Edits to an antibody Fv against a PepSY domain-containing protein

The antibody covered an acidic loop and an adjacent short helix on its target, a PepSY domain-containing protein from Xanthomonadaceae. All structures and binding changes reported here were predicted by computation, not observed.

Target sequence: MHETTNFDSAAWKSQRGAKPLDNQRGAMVPALANLISEGMPRADVIGVLGEPDSSDAAKGVDVYELGVSDAGIDEEYYEVRYQDGRVASRRWSRR

Starting Fv: VH: EVQLVESGGGLVQPGGSLRLSCAASGFTVGDWAIHWVRQAPGKGLEWVGLINSGRGELIYDPKFQDRATISADNSKNTAYLQMNSLRAEDTAVYYCARNDKKVIAYWGQGTLVTVSS VL: DIQMTQSPSSLSASVGDRVTITCRASRDISNYLNWYQQKPGKAPKVLIYYTSRLYEGVPSRFSGSGSGTDYTLTISSLQPEDFATYYCLQGYSDISTFGQGTKVEIK

In silico complex, binder last:
Amino acid sequence: MHETTNFDSAAWKSQRGAKPLDNQRGAMVPALANLISEGMPRADVIGVLGEPDSSDAAKGVDVYELGVSDAGIDEEYYEVRYQDGRVASRRWSRR
Amino acid sequence: EVQLVESGGGLVQPGGSLRLSCAASGFTVGDWAIHWVRQAPGKGLEWVGLINSGRGELIYDPKFQDRATISADNSKNTAYLQMNSLRAEDTAVYYCARNDKKVIAYWGQGTLVTVSS
Amino acid sequence: DIQMTQSPSSLSASVGDRVTITCRASRDISNYLNWYQQKPGKAPKVLIYYTSRLYEGVPSRFSGSGSGTDYTLTISSLQPEDFATYYCLQGYSDISTFGQGTKVEIK
């Protein structure tokens, strides 16, 4: 049985503006599957994750920077897409 | 302890081929970026490419793309560099190295390839 | 492909000297610039990453600075063990690129 990985909202929010090599959010992303659900209002997501690092209002996407993972070579991102103000999808991406 | 050991160097005739091995210990090779870097005698460092098979990453410097193949075998915890159509200018020490984020941080001792001309 | 131009190609210095080595990238590399030290017959060793951060175990006499396309490695007071060849490496793009190296020799 997979144990739920701890998510710490204060620790996550404290990473806003962190340099890519200092950002610690990536380790918490697996836990977000249980916390950021489809249909969740954007205001509630912001209550959990704080303000996004950037947004694309035309596409309805908020972007949270994750930095570079220990094993990775790219900056990574957690993307939340909204439709009608509610979570439609979530994506762990690399650039 | 993270370690990488290159092997498979030696003397090769022009036009020949060689497969170099990078045996890893202290980590799983498929979980990390493994870089290949070479250095001709008395010359500078030259990046060849990288593989991270767990992330689906395989990248070459275009200079080598037509005649180099980088691969990994997770069952042997080993990465490989295959070089074909070897020329005298391919004479070099070949290093493998593992990343630490965007840093090429842990290096092997290198293996010498000599292409006789 | 991002080209790295390192200068000088070599320099002679005495123990205690301040040494400065520069790298110029052909385009903005967003501080993804690392510095390596290499001694004859040995693999390179990372000194500085992300422009100015000392890698673990690296003496504080080494420092890095710069931004955009222009980056600098400084050794504040050269020690006998610092006579080596130094390389910059950009890690910004998928294809990493070394500078041509700077040999630091004893005067």

Numbering is sequential along each chain, and antibody residues are marked heavy or light. The heavy chain lay along the target's Val68–Glu75 loop and reached its strand residues Glu76 and Arg94, while the light chain covered target Lys19–Asp22. Each design was built on, and compared with, the best so far, termed the baseline.

Design 1. Heavy Asp31→Met + heavy Arg55→Glu + light Tyr50→Trp. Heavy Asp31 had grazed target Ala71, and light Tyr50 had rested on target Lys19 and Leu21. Heavy Arg55, in CDR-H2, had bonded to target Ser69, Glu76 and Arg94. The predicted result was a large loss of binding. No reliable pose emerged. Glutamate facing target Glu76 may have turned attraction into repulsion, but the edits were not separated.

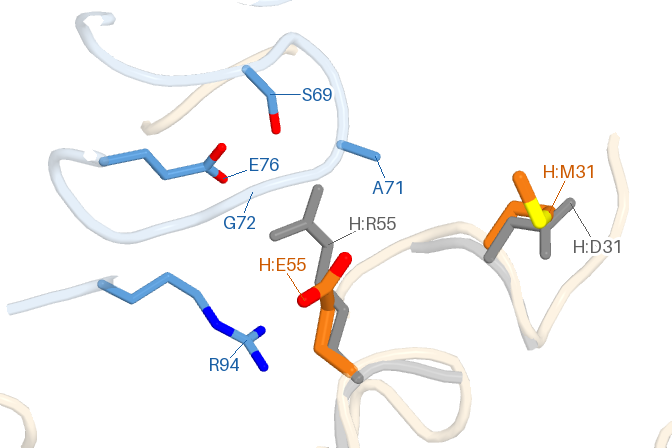
Heavy Arg55→Glu and Asp31→Met overlaid on the earlier pose near target Ser69, Ala71, Glu76 and Arg94, with old side chains gray, new ones orange and target residues blue. Only one of the repeated predictions is pictured each time, with dashes for its possible hydrogen bonds; the description keeps to bonds found in a majority of the models.

Design 2. Heavy Lys101→Ile + light Tyr50→Glu + light Arg53→His. Heavy Lys101, in CDR-H3, had formed a salt bridge with target Asp70 and hydrogen bonds to the loop backbone. In CDR-L2, light Tyr50 had covered target Lys19 and Leu21, and light Arg53 had paired with target Asp22. The variant was predicted to associate far less readily. It could not be placed with confidence, plausibly because two positive charges facing aspartates were removed together.

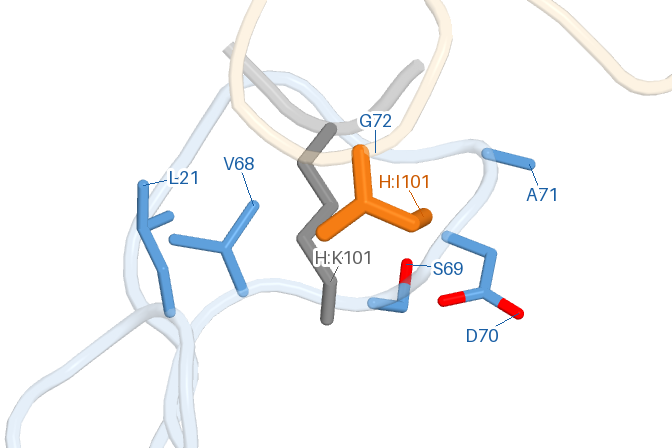
Heavy Lys101→Ile overlaid on the earlier pose near target Leu21, Val68 and Asp70.

Design 3. Heavy Leu50→Phe + light Tyr50→Trp + light Arg53→Pro. These positions had contacted target Ile73, Lys19 with Leu21, and Asp22, respectively. The edits were predicted to leave the Fv a much poorer binder. Its pose was uncertain. Larger rings may have crowded the interface, and proline could not supply the salt bridge.

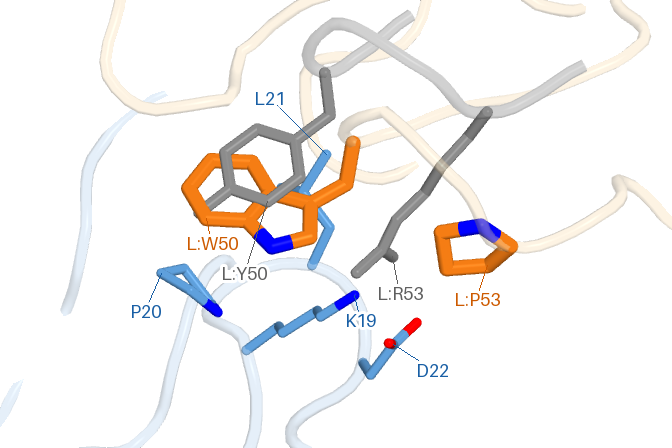
Light Tyr50→Trp and Arg53→Pro beside target Lys19–Asp22.

Design 4. Heavy Arg55→Phe. The arginine had hydrogen-bonded to target Ser69, paired with Glu76 and lain against Arg94, sharing a backbone hydrogen bond with it. The computed binding change was a large loss. No dependable pose remained, suggesting that the starting Fv relied on polar contacts that phenylalanine could not make.

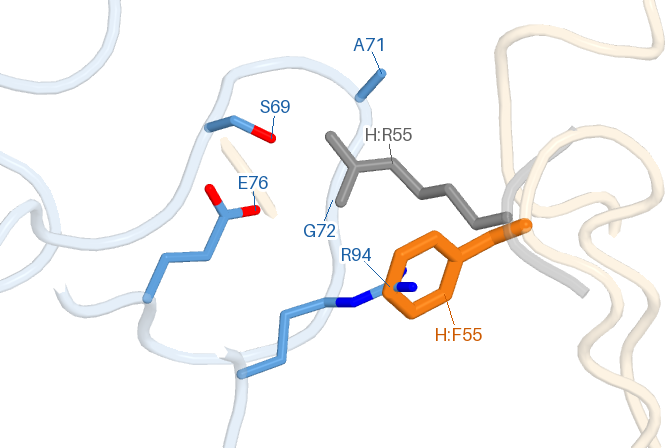
Heavy Arg55→Phe overlaid on the earlier pose near target Ser69, Glu76 and Arg94.

Design 5. Heavy Asp100→Tyr. This CDR-H3 aspartate had only brushed target Asp70. The variant was predicted to associate more readily and became the baseline. The tyrosine packed against target Asp70, and heavy Lys102 gained a backbone hydrogen bond with target Gly72. Heavy Arg55 lost its backbone bond to target Arg94, and heavy Lys101 its packing on target Leu21. Replacing a negative charge beside the acidic loop with a broad, neutral ring probably outweighed those losses.

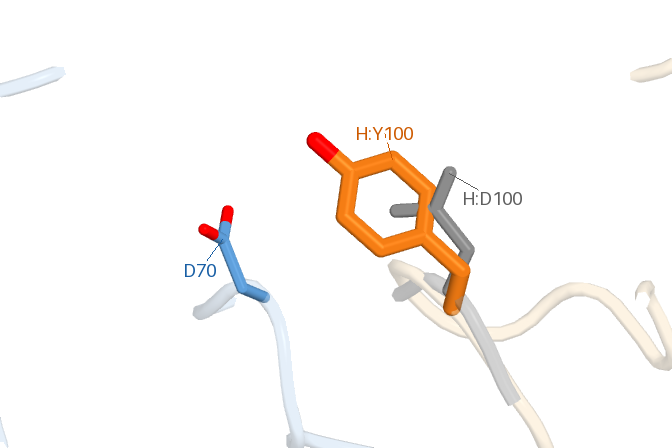
Heavy Asp100→Tyr beside target Asp70.

Design 6. Light Gly91→Ala + light Asp94→Lys + light Ser96→Trp. Of these CDR-L3 residues, light Asp94 had sat near the like-charged target Asp74, and the others had made no stable contact. The edits were predicted to make the Fv a better binder, and all were carried into the baseline. Light Lys94 formed a salt bridge with target Asp74, light Trp96 packed against target Ile73, and light Ala91 made no lasting contact. Charge complementarity and hydrophobic burial may both have helped, although neither was isolated.

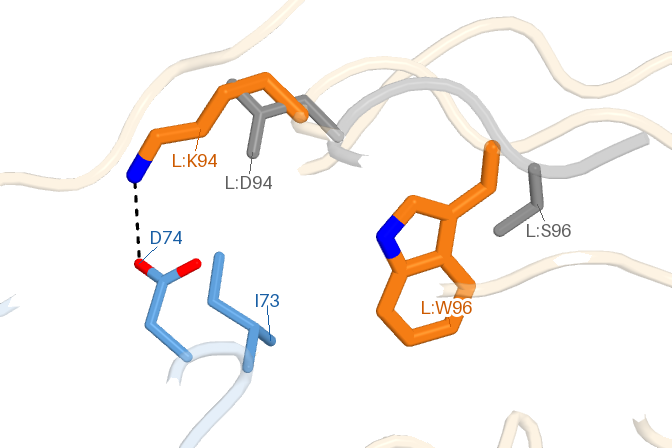
Light Asp94→Lys and Ser96→Trp beside target Ile73 and Asp74.

Design 7. Light Tyr32→Ile. This CDR-L1 tyrosine had packed against target Pro20 and Glu75 and hydrogen-bonded to the latter. The prediction was a large loss of binding. Isoleucine held no stable contact, and heavy Lys101 and Lys102 lost hydrogen bonds to the target backbone at Leu21 and Gly72. The shorter side chain, lacking a hydroxyl, apparently could not bridge helix and loop.

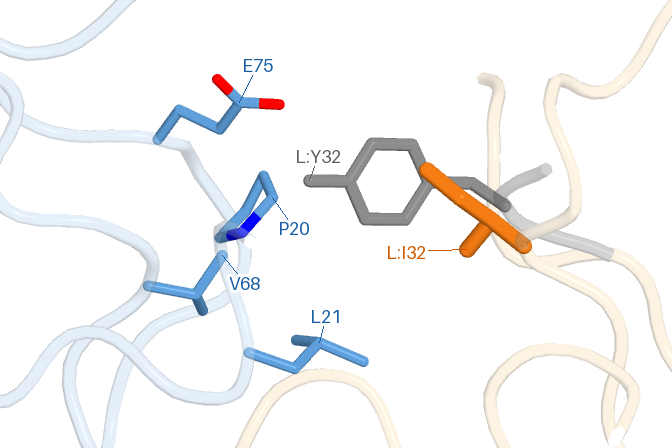
Light Tyr32→Ile near target Pro20, Leu21, Val68 and Glu75.

Design 8. Heavy Glu57→Asp. This CDR-H2 glutamate had touched target Ile73 and paired with Arg94, close to the like-charged Asp74. The variant was predicted to associate about as readily as the baseline, which was retained. Aspartate reproduced these contacts, suggesting that either acid had sufficient reach.

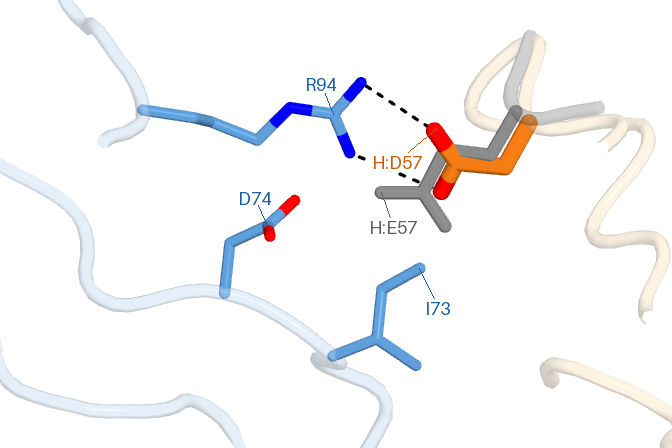
Heavy Glu57→Asp beside target Ile73, Asp74 and Arg94.

Design 9. Heavy Arg55→Phe + light Ser52→Asn + light Ile95→Pro. The arginine had bonded to target Ser69 and Glu76, near the like-charged Arg94; neither light residue had made stable contact. The edits were predicted to leave binding essentially unchanged and were not kept. Phenylalanine packed against target Met1 and Arg94, with a backbone hydrogen bond to the latter, while the new light residues stayed uninvolved. The contrast with design 4 may have reflected the improved baseline or the accompanying edits.

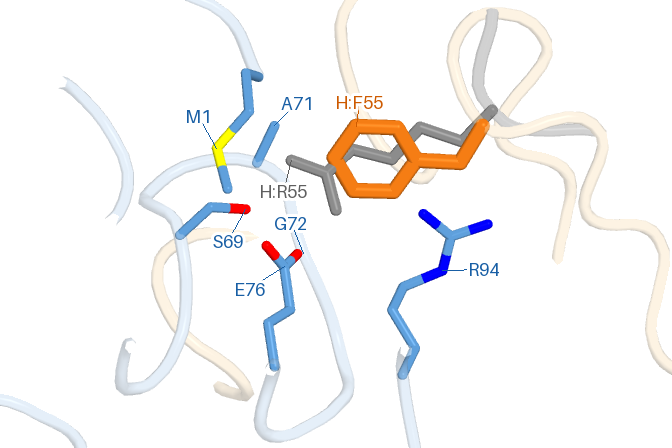
Heavy Arg55→Phe among target Met1, Ser69, Glu76 and Arg94.

Design 10. Heavy Asn52→Leu + light Arg53→Lys + light Trp96→Gln. Heavy Asn52 had grazed target Ala71, light Arg53 had paired with target Asp22, and light Trp96 had covered target Ile73. The computed effect on binding was a loss. Lysine preserved the salt bridge and leucine made only marginal contact, while glutamine no longer engaged target Ile73. Heavy Arg55 also lost its bond to target Ser69. Either loss may have contributed.

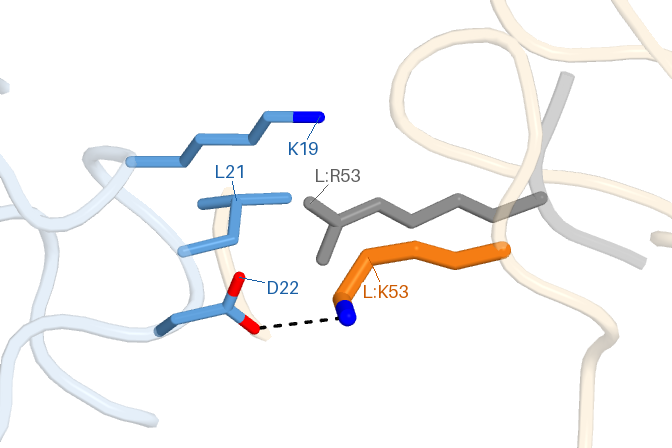
Light Arg53→Lys near target Lys19, Leu21 and Asp22.

Design 11. Heavy Arg55→Leu + heavy Lys102→Glu + light Lys94→Ile. Heavy Arg55 and light Lys94 had paired with target Glu76 and Asp74, respectively. Heavy Lys102 had lain against target Val68 and Ile73 and bonded to the loop backbone. The variant was predicted to associate far less readily. No trustworthy pose was found, probably because three positive charges were removed and a negative one added against an acidic surface.

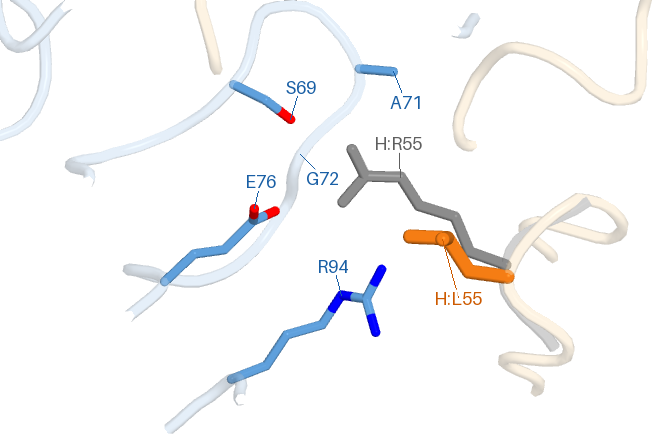
Heavy Arg55→Leu overlaid on the earlier pose near target Ser69, Glu76 and Arg94.

Design 12. Light Tyr32→Lys. The tyrosine had spanned target Pro20 and Glu75, hydrogen-bonding to the glutamate. The edit was predicted to leave the Fv a much poorer binder. Lysine formed a salt bridge with target Glu75 but lost the packing, and light Arg53 came near the like-charged target Lys19. Together with design 7, this suggested that neither charge nor aliphatic bulk could replace the phenol ring.

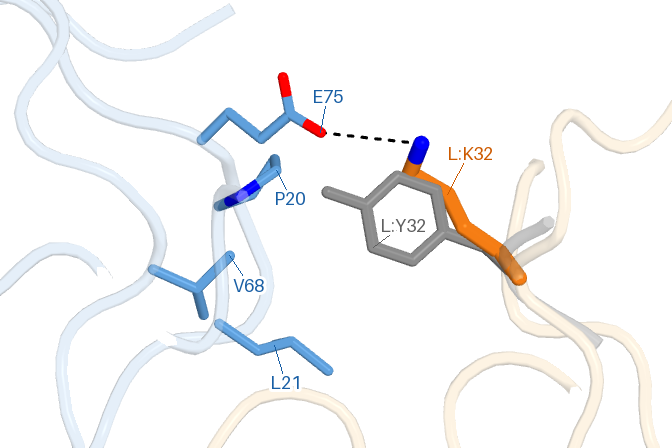
Light Tyr32→Lys near target Pro20, Leu21, Val68 and Glu75.

Design 13. Heavy Tyr100→Ser + heavy Lys101→His + light Tyr50→Met. Both heavy residues had packed against target Asp70, the lysine also forming a salt bridge, and light Tyr50 had covered target Lys19 and Leu21. The modelled outcome was a large loss of binding. Serine scarcely reached target Asp70, histidine offered it a hydrogen bond in place of the salt bridge, and methionine retained only target Leu21. Histidine's added contacts apparently did not offset the removal of two rings and a charge.

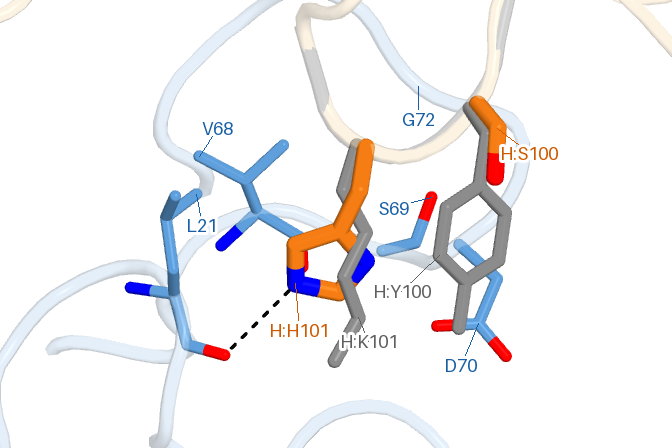
Heavy Lys101→His and Tyr100→Ser near target Leu21, Val68 and Asp70.

Design 14. Heavy Asp31→Tyr + heavy Leu50→Phe + heavy Tyr100→Phe. These residues had rested on target Met1, Ile73 and Asp70, respectively. The variant was predicted to associate far less readily. The pose shifted, placing heavy Tyr31 on target Asn6 and Pro30, heavy Phe50 on target Asp70 and Ala71, and heavy Phe100 marginally against target Gln24. The contacts did not reveal which edit caused the shift.

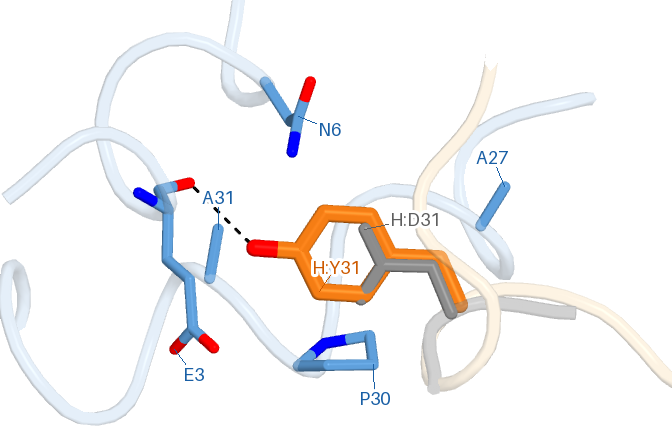
Heavy Asp31→Tyr near target Asn6 and Pro30, with the earlier Fv overlaid on the new pose.

Design 15. Heavy Arg55→Lys. The arginine had hydrogen-bonded to target Ser69 and paired with Glu76. The edit was predicted to leave binding about the same and was not kept. Lysine retained only the salt bridge. Heavy Lys102 gained one with target Asp74, while light Trp96 lost its packing on target Ile73, so these changes may have balanced.

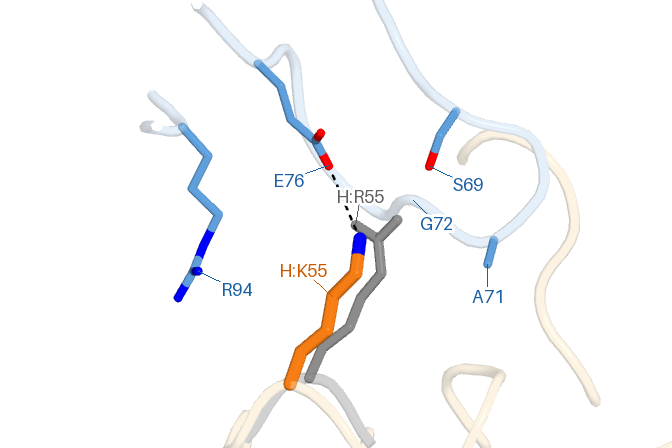
Heavy Arg55→Lys near target Ser69, Glu76 and Arg94.

The best Fv overall was design 6, carrying heavy Asp100→Tyr + light Gly91→Ala + light Asp94→Lys + light Ser96→Trp. It was predicted to bind far better than the starting Fv, with moderate confidence in the interface.

Final Fv: VH: EVQLVESGGGLVQPGGSLRLSCAASGFTVGDWAIHWVRQAPGKGLEWVGLINSGRGELIYDPKFQDRATISADNSKNTAYLQMNSLRAEDTAVYYCARNYKKVIAYWGQGTLVTVSS VL: DIQMTQSPSSLSASVGDRVTITCRASRDISNYLNWYQQKPGKAPKVLIYYTSRLYEGVPSRFSGSGSGTDYTLTISSLQPEDFATYYCLQAYSKIWTFGQGTKVEIK

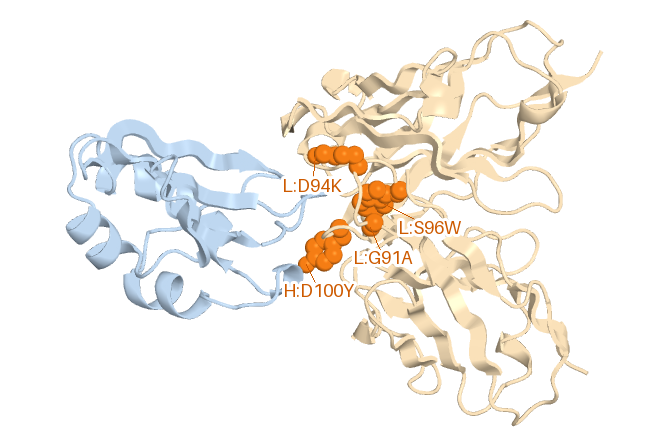
The final complex, with the target pale blue, the Fv pale orange and side chains that differ from the start as orange spheres.

The predictions favored meeting the target's acidic residues with positive partners: heavy Lys101 for Asp70, light Lys94 for Asp74 and light Arg53 for Asp22. They also favored heavy Tyr100 against target Asp70, and heavy Leu50, heavy Lys102 and light Trp96 around target Ile73. Light Tyr50 covered target Lys19 and Leu21, though it was never edited alone. Most of these preferences rested on combined edits; the clearest came from heavy Tyr100 and from light Tyr32, which spanned target Pro20 and Glu75 and tolerated neither isoleucine nor lysine.

Heavy position 57 accepted either acid opposite target Arg94. Heavy position 55 accepted arginine or lysine opposite target Glu76, but phenylalanine in only one context. The predictions argued against adding acids beside the acidic loop, removing several positive charges together, or trading a well-packed tyrosine for a salt bridge.